# Recognition of an Htaa protein by a helical minibinder

The target was the Htaa protein of Actinocorallia, or possibly one domain of it. Its binding site combined a short helix, a glycine-rich turn and a neighbouring loop.

Target sequence: MSGNAGGGLVWGLKASFLRYVTSAEGEIKVSDGADIAGSETEFLFPSGDEKGRFTGQVDFDAHGGMLKVTIADPWVEVAEDGKATLSVVNPAKLKTDRSQRITIADLGEIVPQGDGTAQASAALTMHGVWLLGNVYGPGDELDPVTFPWAG

Starting binder, 73 residues: SKMKVKMMKILMKIMDALKPIYLKLKKKQDKKNGLGIIDLKLEMQIMIVVMIFKSYLREYPKLDEEVEREKRQ

Folding the sequences together gives this model.
Amino acid sequence: MSGNAGGGLVWGLKASFLRYVTSAEGEIKVSDGADIAGSETEFLFPSGDEKGRFTGQVDFDAHGGMLKVTIADPWVEVAEDGKATLSVVNPAKLKTDRSQRITIADLGEIVPQGDGTAQASAALTMHGVWLLGNVYGPGDELDPVTFPWAG
Amino acid sequence: SKMKVKMMKILMKIMDALKPIYLKLKKKQDKKNGLGIIDLKLEMQIMIVVMIFKSYLREYPKLDEEVEREKRQ
């Protein structure tokens, strides 16, 4: 509620996914400065060195590794045409080339919240479908992202 | 909505039953990798188990989201 605006990007990913992992008694691990935020249904990815760039890693593992998902270093970017996206490090390149990124969500309008943060809706891309283990579809609604975004 | 919850429990039990099968194959894979051997048949078997697992997993969030939608009414 209070803007931990200096903290970073806050995101729950997708509620049905979190409920599944919890029901399966799966593991959720945070690293690289990421943390569990709020009511334990959201994650905090710390602010990086540039506007819209965040750090931290969250790993999900269910059923002994049959489902493995990694979210690392999410970035909010706005293209020249005004379109906003969310990208992460390509999990296949985590140990070899962290500059390799995939766009996992298309973001809606970035709406200022009045406290130095903004919020945007998120819709899953094809790369996002792959990232979440190929169990959802493109365009599926994700949790909204909330992040520091001063003009 | 009791029926959807029962189905979700059944799906979870099926997915849990695949876990020991997967772990046995992964243990065999780890042993061969430690010897520098890549066994393509074993790799395919692991892929098939994961594909079967995911076919059941795809149904779980559909039911979960329907159950959650019913709670909003």
């Amino acid at each position: 509620m209070s803007g931990n605006a200096g903290g970073g990007l806050v995101w729950g990913l997708k509620a049905s996914f979190l409920r599944y992992v919890t029901s399966a008694e799966g593991e959720i691990k945070v690293s690289d400065g990421a943390d569990i935020a709020g009511s334990e249904t959201e994650f905090l990815f710390p602010s990086g060195d540039e506007k819209g760039r965040f750090t931290g890693q969250v790993d999900f593992d269910a059923h002994g590794g049959m489902l493995k998902v990694t979210i690392a270093d999410p970035w909010v970017e706005v293209a020249e045409d005004g379109k906003a996206t969310l990208s992460v490090v390509n999990p296949a390149k985590l140990k070899t080339d962290r500059s390799q990124r995939i766009t996992i969500a298309d973001l809606g309008e970035i709406v200022p919240q009045g406290d130095g943060t903004a919020q945007a809706s998120a819709a899953l891309t094809m790369h996002g479908v792959w990232l979440l283990g190929n169990v959802y579809g493109p365009g599926d609604e994700l949790d909204p992202v909330t992040f520091p975004w001063a003009g | 909505s009791k029926m959807k919850v029962k189905m979700m429990k059944i799906l979870m039990k099926i997915m849990d039953a695949l876990k020991p099968i997967y772990l046995k194959l992964k243990k065999k894979q780890d042993k061969k990798n430690g010897l520098g051997i890549i066994d393509l048949k074993l790799e395919m078997q692991i892929m098939i188990v994961v594909m079967i697992f995911k076919s059941y997993l795809r149904e779980y969030p559909k039911l979960d989201e329907e159950v959650e939608r019913e709670k909003r009414q």

The target's helix presented S16, R19 and Y20, the turn and its flanks H63 to L67, and the loop G133 to Y136. Two binder helices lay across them.

All structures and binding outcomes were computational predictions, with nothing measured. Each mutant was made from and compared with the best design so far, called the reference.

## The centre of the second helix

Predicted binding after F53Y was far worse than that of the starting design. Binder F53 had rested against target H63, M66 and L67, and the mutant could not be placed reliably. The added hydroxyl may have been hard to accommodate in this version of the interface.

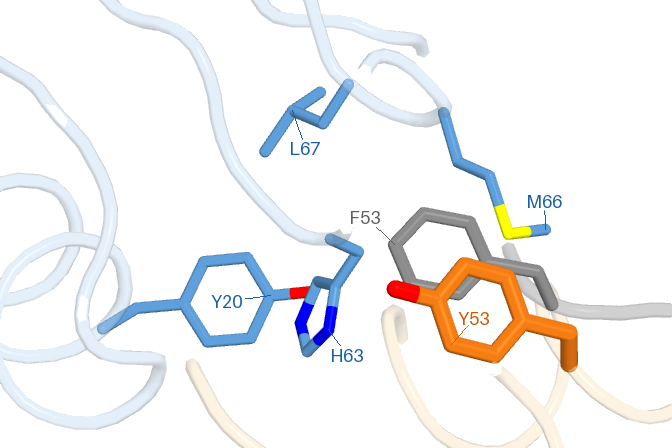
F53Y beside target Y20, H63, M66 and L67, with the old side chain gray, the new one orange and target residues blue. These views use one predicted model apiece and draw its polar contacts as dashes; the text follows the consensus of the predictions, so the two can differ.

Against the reference, D16P/F53S/L57Y ranked far lower for predicted binding. Binder D16 had hydrogen-bonded to target H63, while F53 and L57 had covered the hydrophobic patch around target L67. No dependable complex emerged, perhaps because a helical proline came together with a reshaped core.

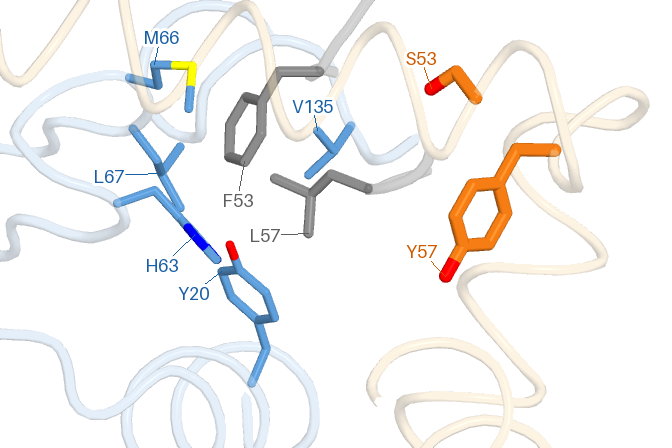
F53S and L57Y overlaid on the earlier pose, near target Y20, M66, L67 and V135.

With V50M/K54P/R58K, engagement was predicted to be severely impaired. Binder V50 had grazed target M66, and K54 and R58 had bonded to the backbone of target G133 and N134. The mutant's placement was uncertain, and proline plausibly distorted the second helix.

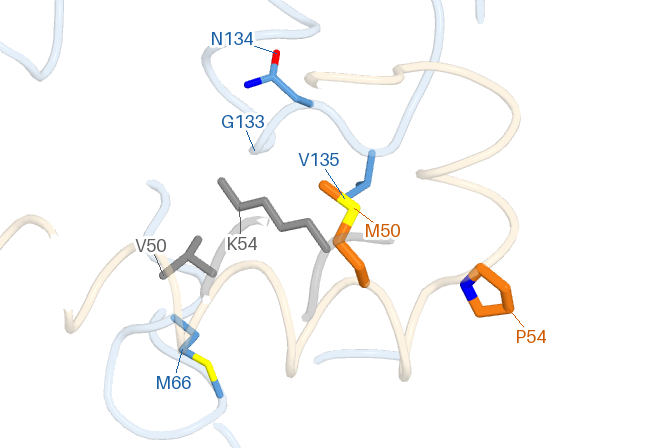
V50M and K54P overlaid on the earlier pose, near target M66 and G133 to V135.

## The flanks of the interface

After Y22R/Y60T/E68Q, affinity was expected to fall sharply. Binder Y22 had lain against target G65 and M66, Y60 against target Y20, and E68 had paired with target R19. Two rings and a salt bridge were given up together, with no trustworthy structure to distinguish their effects.

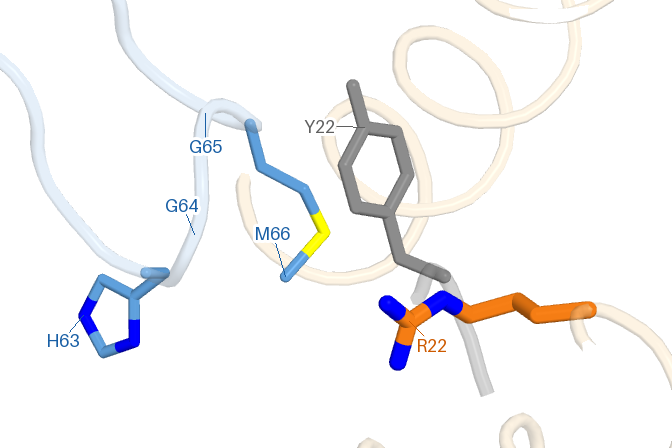
Y22R overlaid on the earlier pose, beside target H63 to M66.

D64P was highly detrimental to modelled binding. Binder D64 had touched target S16 and formed a salt bridge with target R19. Proline removed the charge and probably strained the helix, and no convincing complex remained.

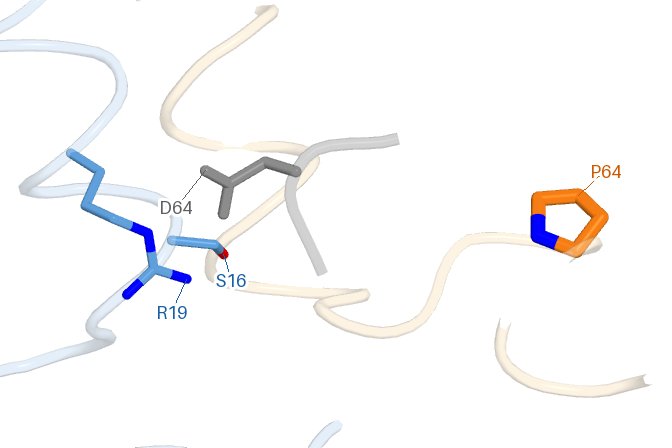
D64P overlaid on the earlier pose, beside target S16 and R19.

Computed binding after D64L was far poorer than the reference's. Leucine still touched target R19 but could not form the salt bridge. Since leucine suits helices, this pointed to a need for the acid itself.

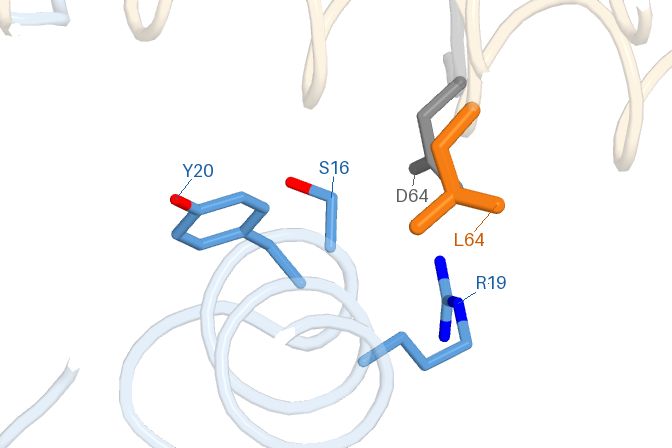
D64L beside target S16, R19 and Y20.

The K19E/V49T/D64E mutant ranked far below the reference in predicted binding. Binder K19 had leaned on target H63, V49 had brushed target M66, and D64 had paired with target R19. Without a reliable arrangement for the mutant, the cause stayed unresolved.

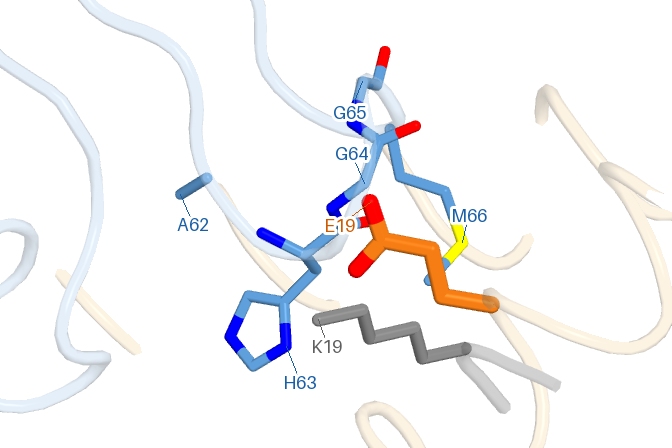
K19E overlaid on the earlier pose, beside target A62 to M66.

## The face of the second helix and its neighbours

With Y22F/F53Y/P61L, predicted engagement was enhanced, and this mutant became the reference. Binder F22 kept the contacts with target G65 and M66. Y53 hydrogen-bonded to target Y20, and L61 reached target S16 and V135 as well as the Y136 that proline had touched. Binder M8 also replaced M12 against target Y20. Removing the proline may have let the helix seat a tyrosine that had been harmful alone, although no single mutation could be credited.

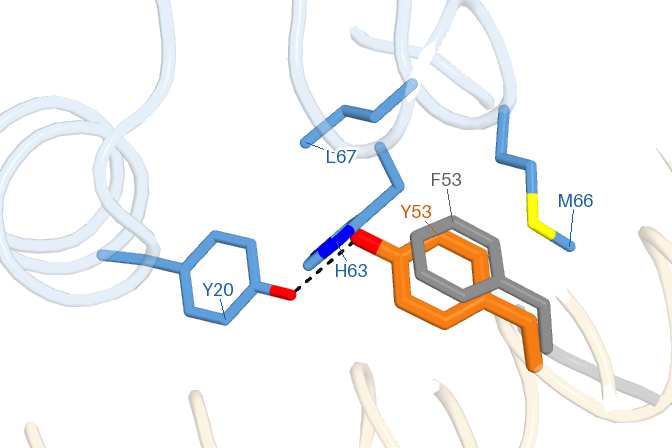
F53Y among target Y20, H63, M66 and L67.

After L18M/K54Y/D64E, expected affinity stayed about level, and the reference was kept. Binder M18 met target M66 more fully, Y54 lost the hydrogen bond to target G133, and E64 retained the salt bridge to target R19. Gains and losses may have cancelled, and either acid appeared workable at position 64.

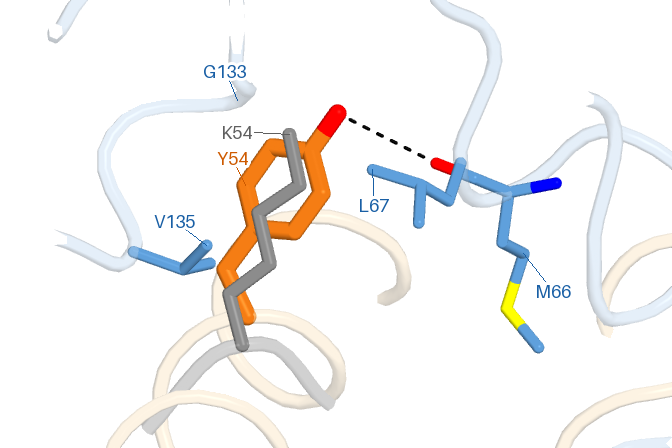
K54Y near target M66, L67, G133 and V135.

Y53I/E65N/E68K was strongly detrimental to predicted binding. Binder I53 kept only target M66 of the tyrosine's partners. N65 lost the glutamate's salt bridge to target K14 and hydrogen bond to target S16, while K68 put a positive charge beside target R19. Both packing and charge pairing seemed to suffer.

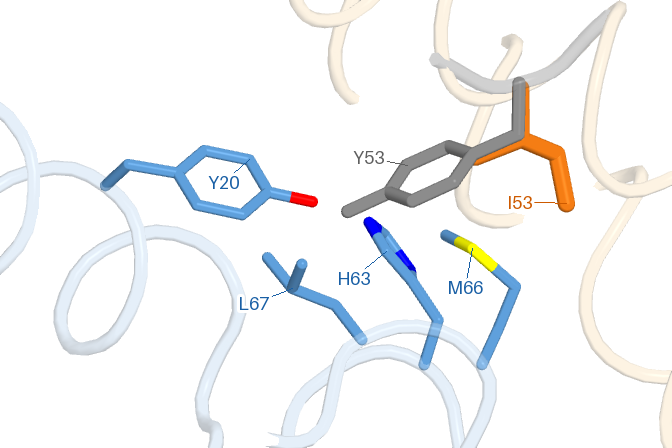
Y53I among target Y20, H63, M66 and L67.

## The periphery of the first helix

Modelled binding after K28E was better than the reference's, and the mutation was carried forward. Neither side chain made lasting contact with the target. Elsewhere, binder M12 returned to target Y20, S23 and A24, and binder K4 no longer lay near target R19. That shift had also occurred in mutants that did not improve, so the contacts did not explain the gain.

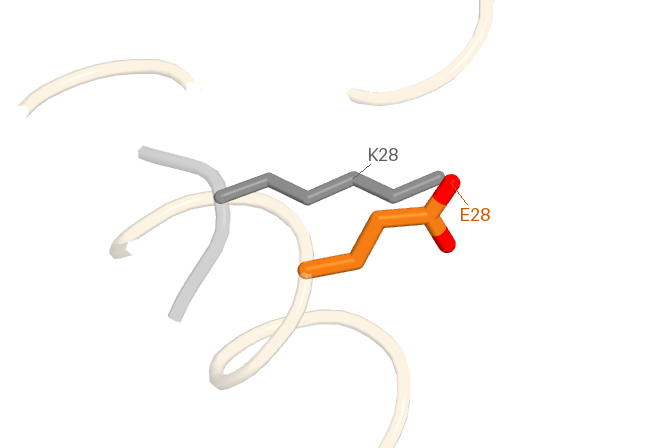
K28E, with no target residue close enough to be drawn.

## The hydrophobic patch and its polar border

Compared with the new reference, L57I/E65D/E68H ranked far lower for computed binding. Binder I57 lost target L67, and D65 held neither target K14 nor S16, although H68 hydrogen-bonded to target R19. Aspartate kept the charge at position 65 but apparently lacked the reach.

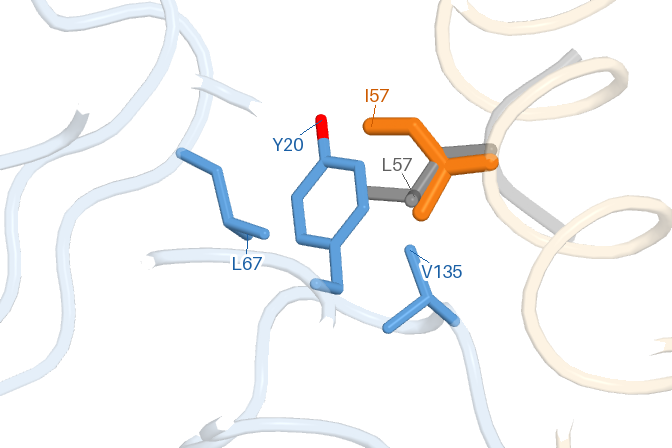
L57I beside target Y20, L67 and V135.

With L23R/L57A/E68K, predicted engagement was impaired. Binder R23 lost the leucine's contact with target G64, A57 scarcely reached target Y20 and V135, and K68 faced the like charge of target R19. An underfilled core and repulsion could both have contributed.

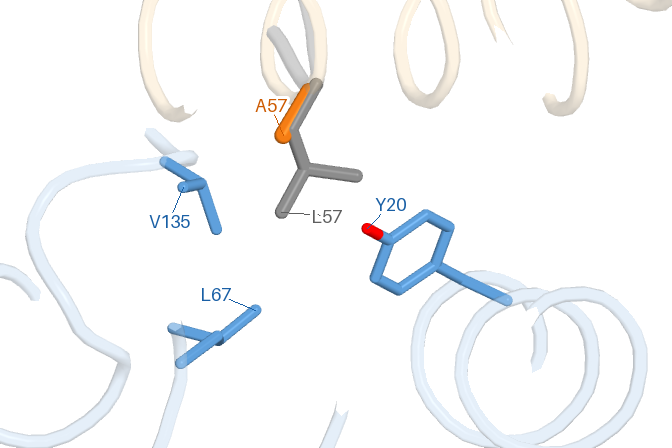
L57A beside target Y20, L67 and V135.

After D16S, affinity was expected to decrease. The binder's aspartate had hydrogen-bonded to target H63, whereas serine found no stable partner. Binder M15 also lost target Y20, suggesting that D16 helped position the first helix.

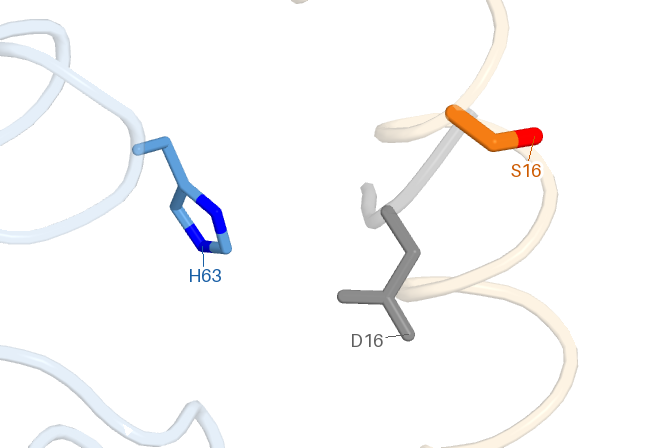
D16S beside target H63.

E68N was roughly neutral for modelled binding and was not adopted. Both side chains rested against target R19. Binder E68 formed no salt bridge in this reference, which may explain why its charge was dispensable.

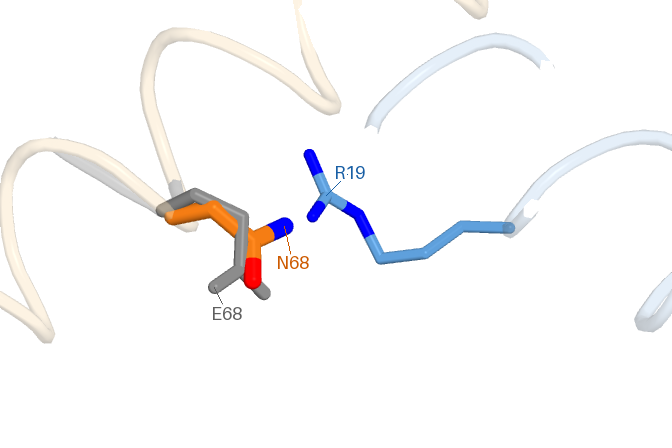
E68N beside target R19.

## The target loop around V135

Predicted binding after Y53F/K54N/R58Y was worse than the reference's. Binder F53 kept its packing but lost the bond to target Y20, while N54 preserved the bond to target G133. Y58 touched target V135 and Y136 but gave up the bond to target N134. Either missing hydrogen bond might have mattered.

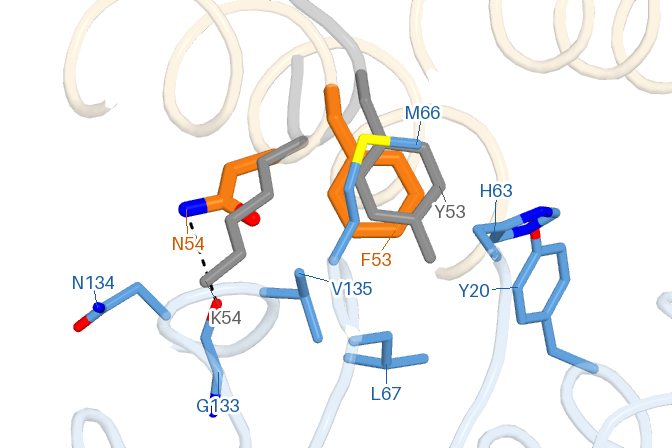
Y53F and K54N near target Y20, H63, M66, G133 and V135.

The R58S mutant ranked below the reference for computed binding. Serine bonded to the backbone of target V135 instead of N134, and the first helix's contacts around target Y20 shifted. Arginine's reach or charge seemed to suit this loop better.

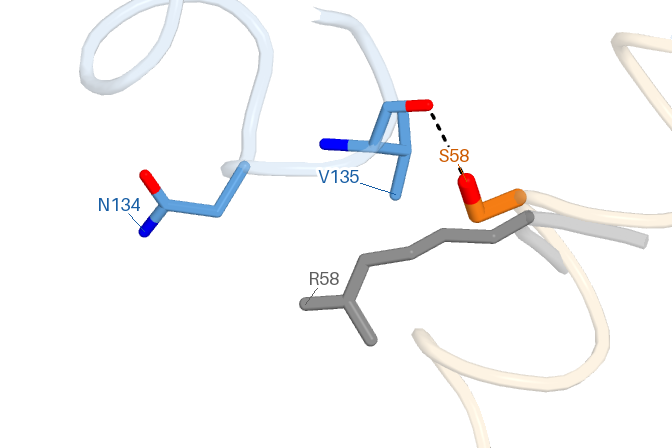
R58S beside target N134 and V135.

## The glycine-rich turn

With K19E/N33S/I38L, predicted engagement was about preserved, and the reference stood. Binder E19 still lay against target H63 and G64, adding a hydrogen bond to the latter's backbone. Binder positions 33 and 38 had no persistent target contact before or after. A positive charge at position 19 thus appeared unnecessary.

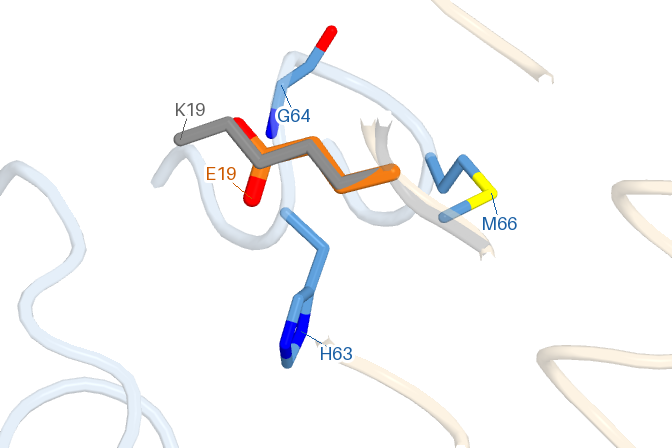
K19E beside target H63, G64 and M66.

After F22W, expected affinity hardly moved, and the mutation was not kept. Tryptophan covered target G65 and M66 and exchanged packing against target G64 for a bond to its backbone. The turn seemed to accept aromatic rings of different sizes.

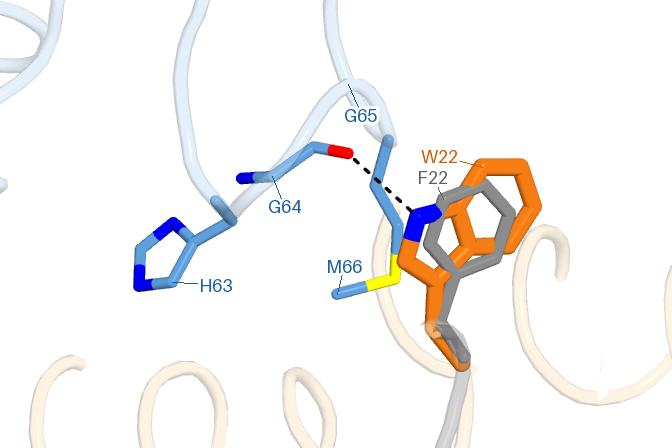
F22W beside target H63 to M66.

## The interface as a whole

The best design carried Y22F, K28E, F53Y and P61L. Its predicted binding was far better than that of the start, and its interface was modelled with confidence.

Final sequence: SKMKVKMMKILMKIMDALKPIFLKLKKEQDKKNGLGIIDLKLEMQIMIVVMIYKSYLREYLKLDEEVEREKRQ

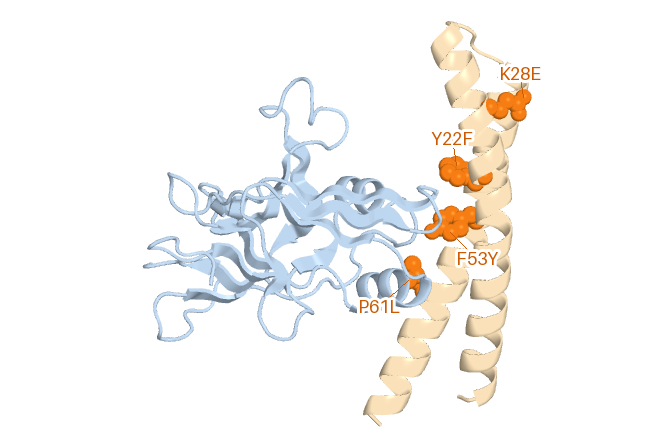
The final complex, with the target pale blue, the binder pale orange and side chains that differ from the start as orange spheres.

The predictions favored a hydrophobic centre on the binder's second helix: L57 against target Y20, L67 and V135, L61 against target V135 and Y136, and Y53 bonded to target Y20. That tyrosine succeeded only in the company of F22 and L61. On the first helix, they favored an aromatic ring at position 22 over the glycine-rich turn, aspartate at 16 for target H63, and glutamate at 28, outside the contact surface.

At the border, they favored arginine at binder position 58 for the backbone of target N134, an acid at 64 for target R19, and glutamate at 65 for target K14 and S16. Binder positions 19 and 68 allowed more variety. The predictions argued against proline in the contacting helices and, from combined mutations only, against non-aromatic residues at 53, replacing leucine at 57, shortening the side chain at 65, and placing lysine at 68 beside target R19.